# A nanobody against an excisionase-family DNA-binding protein

The surface this nanobody covers joins two stretches of its target, an excisionase-family DNA-binding protein from Bacteroidales. One is a helix end and loop bearing two tyrosines. The other, near the C-terminus, offers small nonpolar side chains and exposed backbone among charged residues.

Target sequence: MTNLFLQGLSLDDLSSTIKSIVADEMKNALTTLTDSLPKDTTPEYLTRKETAEMLGVSLPTLHSYVKKGYLPAHRVGEKTVRFKREDVENALNAVEPIKYRRA

Starting nanobody: QVQLQESGGGLVQAGGSLRLSCAASGSISHPFAWGWYRQAPGKEREFVAAINFLGRTKYADSVKGRFTISRDNAKNTVYLQMNSLKPEDTAVYYCAVMEAGSPEFSYWGQGTQVTVSS

Predicted starting complex, target first:
Amino acid sequence: MTNLFLQGLSLDDLSSTIKSIVADEMKNALTTLTDSLPKDTTPEYLTRKETAEMLGVSLPTLHSYVKKGYLPAHRVGEKTVRFKREDVENALNAVEPIKYRRA
Amino acid sequence: QVQLQESGGGLVQAGGSLRLSCAASGSISHPFAWGWYRQAPGKEREFVAAINFLGRTKYADSVKGRFTISRDNAKNTVYLQMNSLKPEDTAVYYCAVMEAGSPEFSYWGQGTQVTVSS
Repeated sequence: MTNLFLQGLSLDDLSSTIKSIVADEMKNALTTLTDSLPKDTTPEYLTRKETAEMLGVSLPTLHSYVKKGYLPAHRVGEKTVRFKREDVENALNAVEPIKYRRA
Repeated sequence: QVQLQESGGGLVQAGGSLRLSCAASGSISHPFAWGWYRQAPGKEREFVAAINFLGRTKYADSVKGRFTISRDNAKNTVYLQMNSLKPEDTAVYYCAVMEAGSPEFSYWGQGTQVTVSS
């Protein structure tokens, strides 16, 4: 078996180097696969049922939240209401208030 | 007009505890969130804790496990229980309320001084 020495590396050093490169390539490949999945597979907008389930409340309670202004609702068509995922997640995370106002 | 008034500040030794209260005078229509902020001399105002209309809480990393925010909607009051106090917690503490539908805090208190001696 011909020993190939690359700049004075031992066989163990070469093996460790290859393992590190393979691990990095696997991590990069997994990142690339994750990035090439539809980034919006998580819906940007939610139905009433999905929103109530995420908040852990009944549909009548969700209706009250909309009426009181706790949660913005977006009408789509005559009777279809949707909620932005960002708004629902902000309510769940107790995130800091919005830092600026649109003019 | 809603006015917020903080109380419970003062001088305390390191390792001690204080409980801040913030009471609203007047009617807050639909409070989205209550918050506590603080400002030390020469520093920018920083977030401490918040509690929203769902009862969800958030804390700054520097106070997690030591501070607890709570509220009493019947009294229009929010509390900050501060345990295991450190000299770096020395600041003026402000409470704030965000009304539903507002992009920012609607009302701010005047602040209460907390001083933690070593």

All structures and outcomes here are model predictions, and none comes from an experiment. Numbering is sequential along each chain rather than by an antibody scheme. Each trial is made on, and compared with, the working design, meaning the best so far.

## Trial 1: L54→W and F105→M

The binder's L54, in CDR2, lies against target Y65 and A91, while F105, in CDR3, rests on target P97. The predicted effect of replacing both is negative, so the starting design stays. The model cannot place the variant reliably. Tryptophan may be too bulky here, though the loss of the F105 ring could also matter.

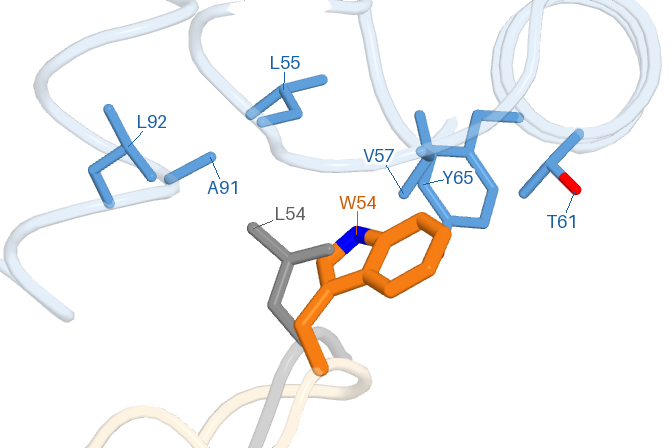
L54→W overlaid on the earlier pose near target L55, Y65, A91 and L92, with the old side chain gray, the new one orange and target residues blue. Here and below, any dashes link polar atoms that lie close in one sampled model; the text follows the consensus of the predictions, so the two can differ.

## Trial 2: G101→R and E104→Y

In CDR3, G101 only brushes target G69, and E104 grazes target I98. The variant scores above the starting design and becomes the working design. In a shifted pose, binder R101 lies against target G69 and hydrogen-bonds to the backbone of target K67, while Y104 just reaches the target's own R101. The arginine's reach is a plausible source of the gain, but neither substitution is tested alone.

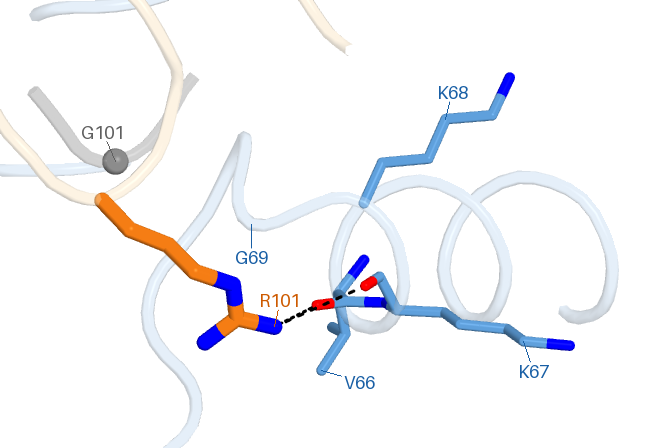
G101→R beside target V66, K67, K68 and G69.

## Trial 3: H30→N and M98→A

H30, in CDR1, sits against target K68 and Y70, and M98, in CDR3, covers target P97 and I98. By the model, this variant is less likely to bind, and it is dropped. N30 keeps the histidine's neighbors, but A98 has no stable contact. The binder shifts, gaining contacts that include a salt bridge from K58 to target E96, while binder R101 loses its hold. Shortening residue 98 probably removes useful packing.

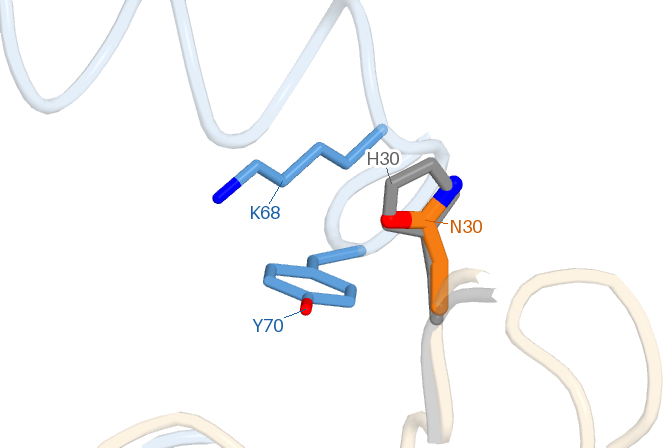
H30→N next to target K68 and Y70.

## Trial 4: H30→L and N52→L

Leucine replaces both H30, which contacts target K68 and Y70, and CDR2's N52, which hydrogen-bonds to the backbone of target A91. The result scores far below the working design. No dependable pose emerges. A leucine side chain cannot make the asparagine's hydrogen bond, which may account for part of the loss.

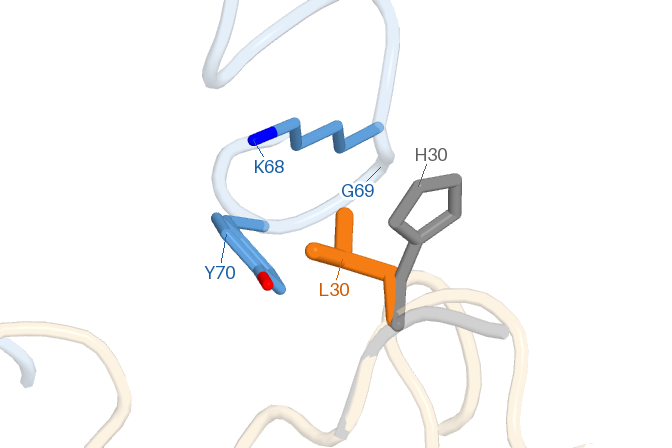
H30→L overlaid on the earlier pose, with target K68, G69 and Y70.

## Trial 5: F53→Y and P103→D

F53, in CDR2, nestles among target Y65, Y70 and A91, whereas P103, in CDR3, hardly meets target K99. Here the predicted effect is negative, and neither substitution is kept. Both new residues retain those neighbors, but the pose moves and binder K58 leaves target A94. The contacts explain little, although a hydroxyl may be awkward to bury at position 53.

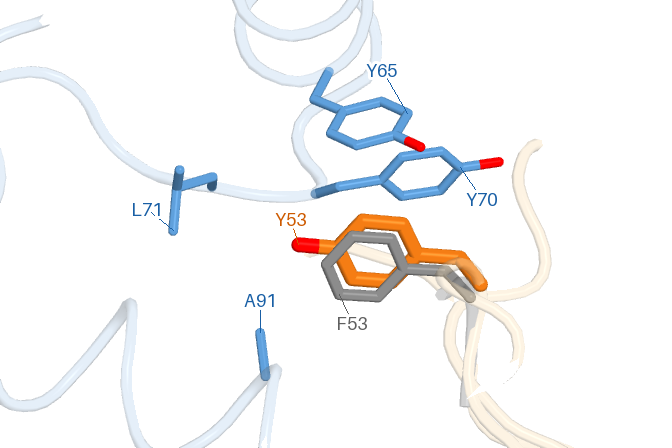
F53→Y among target Y65, Y70, L71 and A91.

## Trial 6: P31→N and S106→Y

Both binder residues are peripheral: P31 in CDR1 skims target Y70, and S106 in CDR3 skims target I98, K99 and R101. The model finds the variant far less likely to bind and gives it no reliable placement. Such light contacts do not explain the drop. Proline may shape CDR1, or tyrosine may crowd the target.

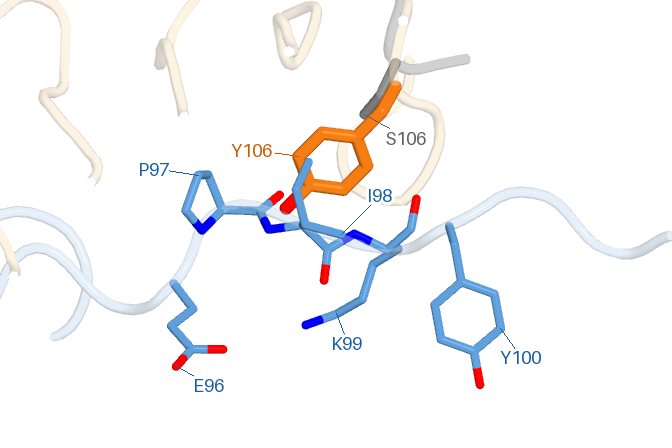
S106→Y overlaid on the earlier pose, alongside target E96 through Y100.

## Trial 7: H30→N and A50→L

H30 still lies against target K68 and Y70, and A50, in CDR2, touches target P97. The predicted effect is strongly positive, and both substitutions enter the working design.

N30 keeps its packing and adds a hydrogen bond to the backbone of target K68. L50 spans target A94 and P97, while binder F53 and L54 gain target L71 and L55, respectively. Since H30→N also appears in the unfavorable trial 3, leucine filling spare nonpolar space is an attractive explanation, though the asparagine may contribute.

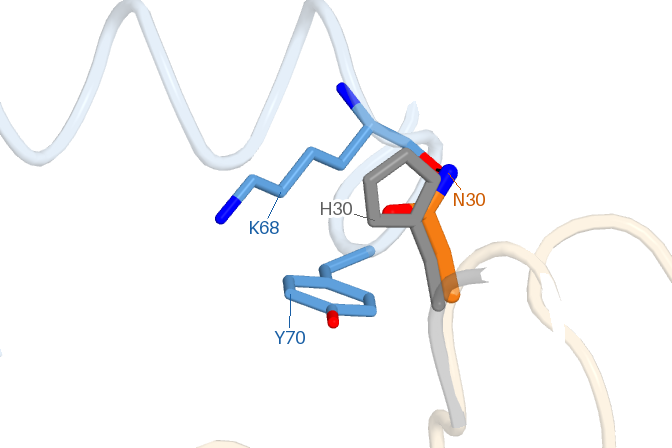
H30→N near target K68 and Y70, with the old binder overlaid on the new pose.

## Trial 8: N30→M and N52→T

Each of these asparagines hydrogen-bonds to the target backbone, N30 at K68 and N52 at A91. Without them, the variant scores far below the working design. Its pose is uncertain. Both bonds are plausibly lost, since methionine has no side-chain donor and threonine has a shorter reach.

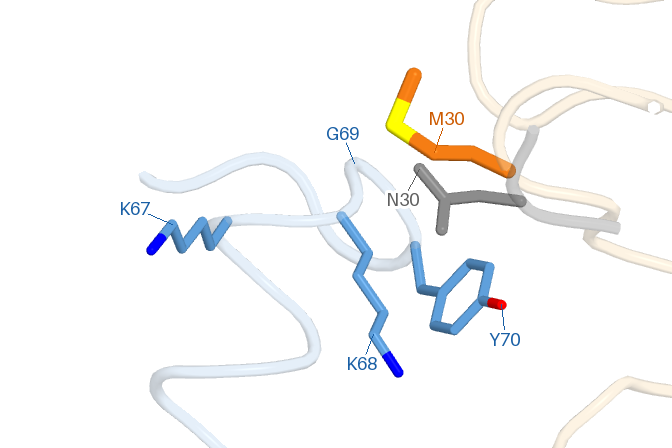
N30→M overlaid on the earlier pose, near target K67 through Y70.

## Trial 9: L54→I and A100→G

L54 now contacts target L55, Y65, A91 and L92, and CDR3's A100 fits against target G69 and Y70. The predicted effect is strongly negative. I54 misses target L55, and G100 holds no lasting contact. Binder R101 gains target P72, but binder Y37, L50 and F53 each lose some packing. The fit seems close enough that moving one methyl branch and deleting another disturbs the neighbors too.

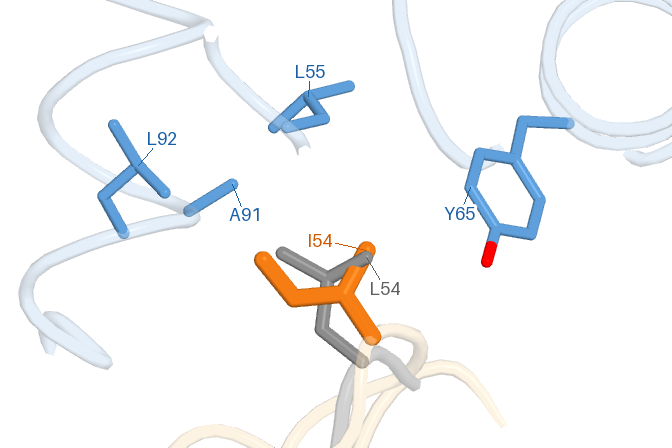
L54→I among target L55, Y65, A91 and L92.

## Trial 10: N30→W and F53→M

N30 bonds to the backbone of target K68, and F53 sits among target Y65, Y70, L71 and A91. With both replaced, binding is far less likely, by the model. No trustworthy pose results. Tryptophan may overfill its site, and flexible methionine may be a poor stand-in for a flat ring between tyrosines.

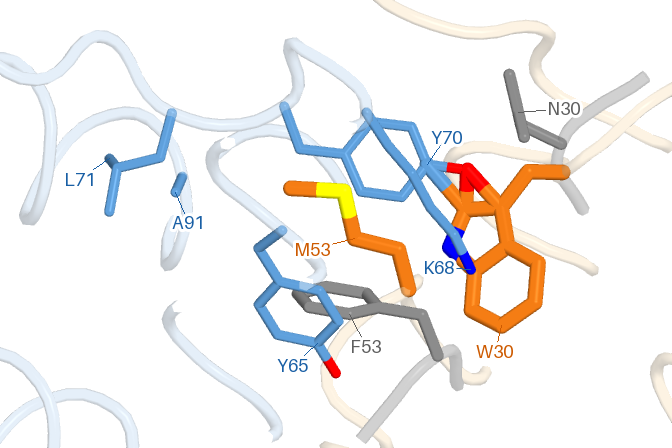
F53→M and N30→W with target Y65, K68, Y70, L71 and A91.

## Trial 11: F53→Y and R56→Y

F53 occupies the tyrosine-lined site, while R56, also in CDR2, lies along target L92 and hydrogen-bonds to its backbone. The double tyrosine variant scores far below the working design, and the model settles on no clear pose. F53→Y has now appeared in two losses, which suggests its hydroxyl is unwelcome, although removing the arginine could be costly too.

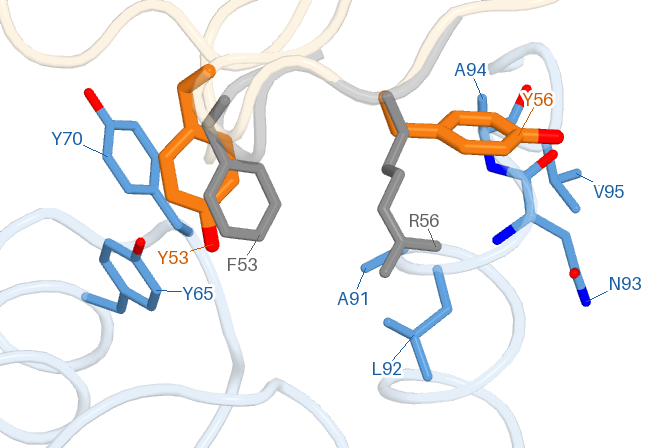
F53→Y and R56→Y overlaid on the earlier pose, near target Y65, Y70 and A91 through V95.

## Trial 12: L50→A and R101→G

These substitutions restore two starting residues. L50 covers target A94 and P97, and binder R101 contacts target G69 and the K67 backbone. The reversal has a strongly negative predicted effect. A50 and G101 merely graze target V95 and G69, respectively, and framework Y37 and F47 lose contacts with target E96. This supports the value of the longer side chains as a pair, without separating them.

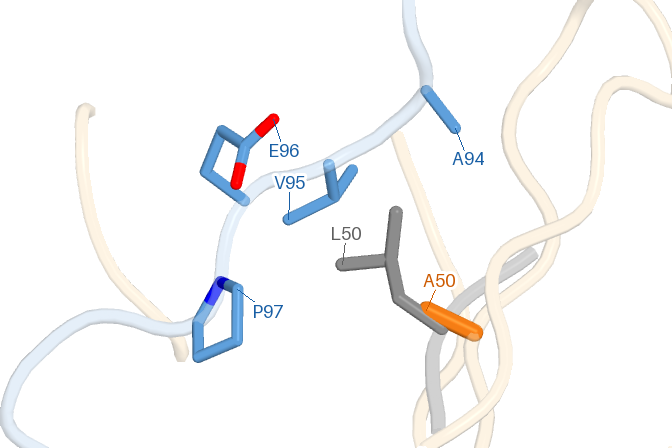
L50→A facing target A94, V95, E96 and P97.

## Trial 13: L50→K and F53→V

L50 rests on target A94 and P97, and F53 against the target's Y65 and Y70. According to the model, the variant is much less likely to bind. With no reliable structure, the reason can only be inferred: lysine brings charge to a nonpolar patch, and valine fills less space than phenylalanine.

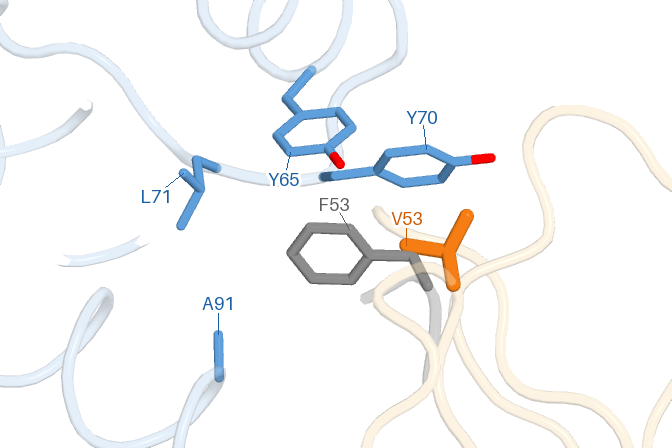
F53→V overlaid on the earlier pose, among target Y65, Y70, L71 and A91.

## Trial 14: L54→E and M98→W

L54 lies in the nonpolar patch of target L55, Y65, A91 and L92, and M98 touches target P97. This pair scores far below the working design, which remains the one from trial 7. The variant cannot be placed with confidence. Burying a carboxylate at position 54 is a likely penalty, though this trial alone cannot separate it from the tryptophan.

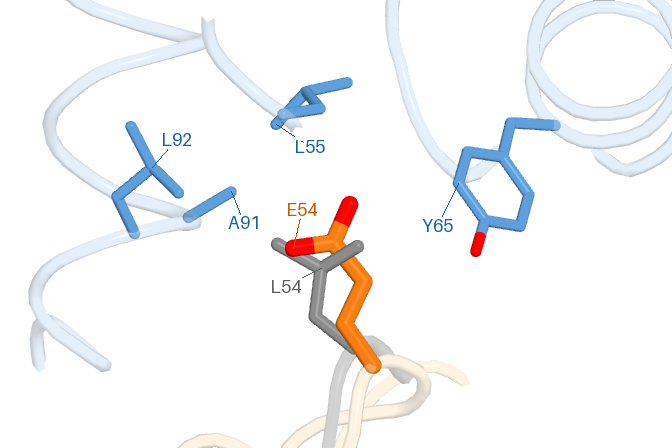
L54→E overlaid on the earlier pose, among target L55, Y65, A91 and L92.

## Trial 15: N52→A and R56→K

N52 and R56 hydrogen-bond to the target backbone at neighboring residues, A91 and L92. Replacing them has a large negative predicted effect and leaves the pose unresolved. Alanine cannot make the first bond, and lysine may not reproduce the second. Every variant lacking N52 fares badly, although each carries another substitution.

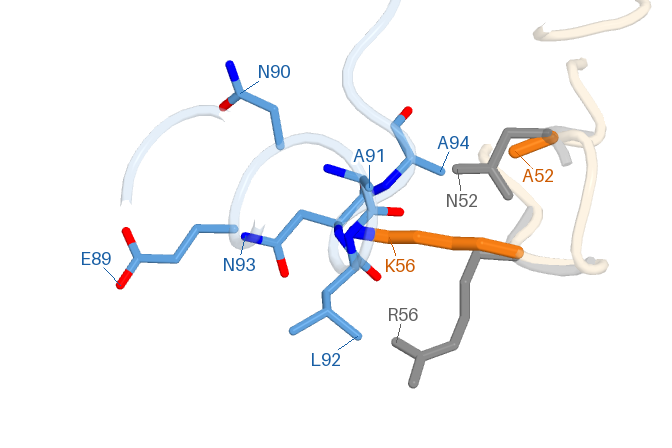
R56→K and N52→A overlaid on the earlier pose, along target E89 through A94.

## Trial 16: R56→K and F105→I

R56 bonds to the backbone of target L92, and F105 leans on target P97. The variant is less likely to bind, by the model, and is set aside. K56 still touches L92 but lacks the hydrogen bond, and I105 only brushes target Y100. Binder N30 trades its earlier contacts for a backbone hydrogen bond to target Y70. Positive charge alone may be insufficient at position 56, though the lost ring could share the blame.

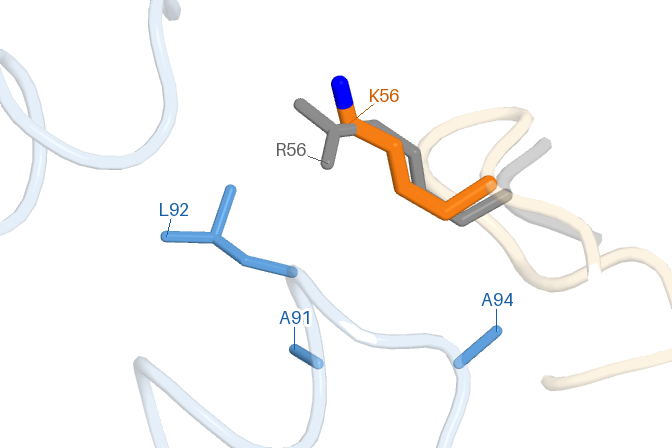
R56→K beside target A91, L92 and A94.

## Trial 17: N30→D and M98→W

N30 contacts target K68 and Y70 and bonds to the K68 backbone, while M98 touches target P97. The variant scores above the working design, and both substitutions are kept.

The pose shifts. D30 retains the packing without the hydrogen bond, W98 covers target P97 and I98, and binder F32 reaches P97 as F105 leaves it. Binder Y37 and R101 also give up some packing. The broad indole may suit this nonpolar stretch, and aspartate may benefit from the nearby lysine, though no salt bridge is seen. The tolerance of W98 here points to L54→E as the likelier problem in trial 14.

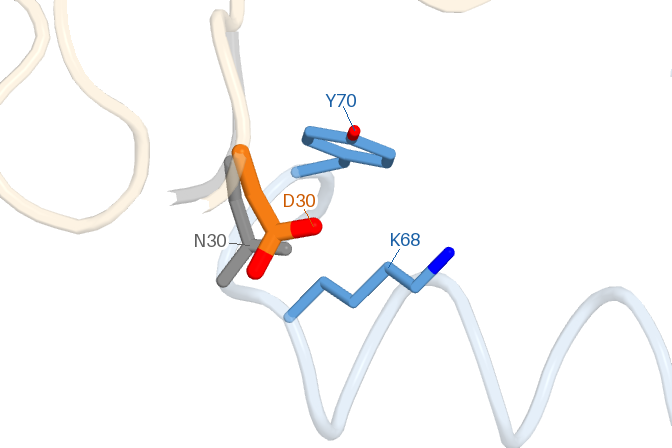
N30→D next to target K68 and Y70.

## The final design: H30→D, A50→L, M98→W, G101→R and E104→Y

The design from trial 17 is the best overall. It scores far above the start, and its interface is predicted with confidence.

Final nanobody: QVQLQESGGGLVQAGGSLRLSCAASGSISDPFAWGWYRQAPGKEREFVALINFLGRTKYADSVKGRFTISRDNAKNTVYLQMNSLKPEDTAVYYCAVWEARSPYFSYWGQGTQVTVSS

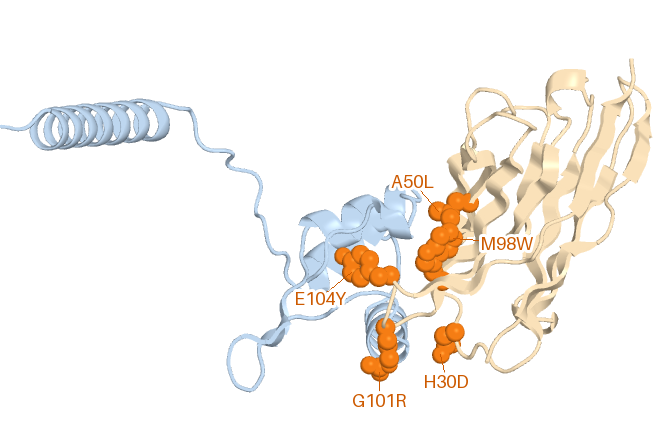
The final complex, with the target pale blue, the binder pale orange and side chains that differ from the start as orange spheres.

## What this target wants from a binder

Because substitutions come in pairs, preferences at single positions are inferences. The predictions favor a closely fitted nonpolar core in CDR2: L50 over target A94 and P97, F53 between target Y65 and Y70, and L54 against target L55, Y65, A91 and L92. Beside it, they favor the hydrogen-bond donors N52 and R56, which reach the target backbone at A91 and L92.

Around this core, the best model has a large nonpolar residue at binder position 98, alanine at 100 against the target's loop, arginine at 101, and a compact polar residue at 30. Binder Y104 lies on target Y100 and R102, F32 bridges both stretches of the target, and framework Y37 and F47 meet target E96.

The predictions disfavor variants that put charge at binder positions 50 or 54, reshape F53 or L54, replace N52 or R56, or shrink residues 50, 98 or 100. Even the conservative-looking F53→Y, L54→I and R56→K appear only in variants predicted to be less likely to bind.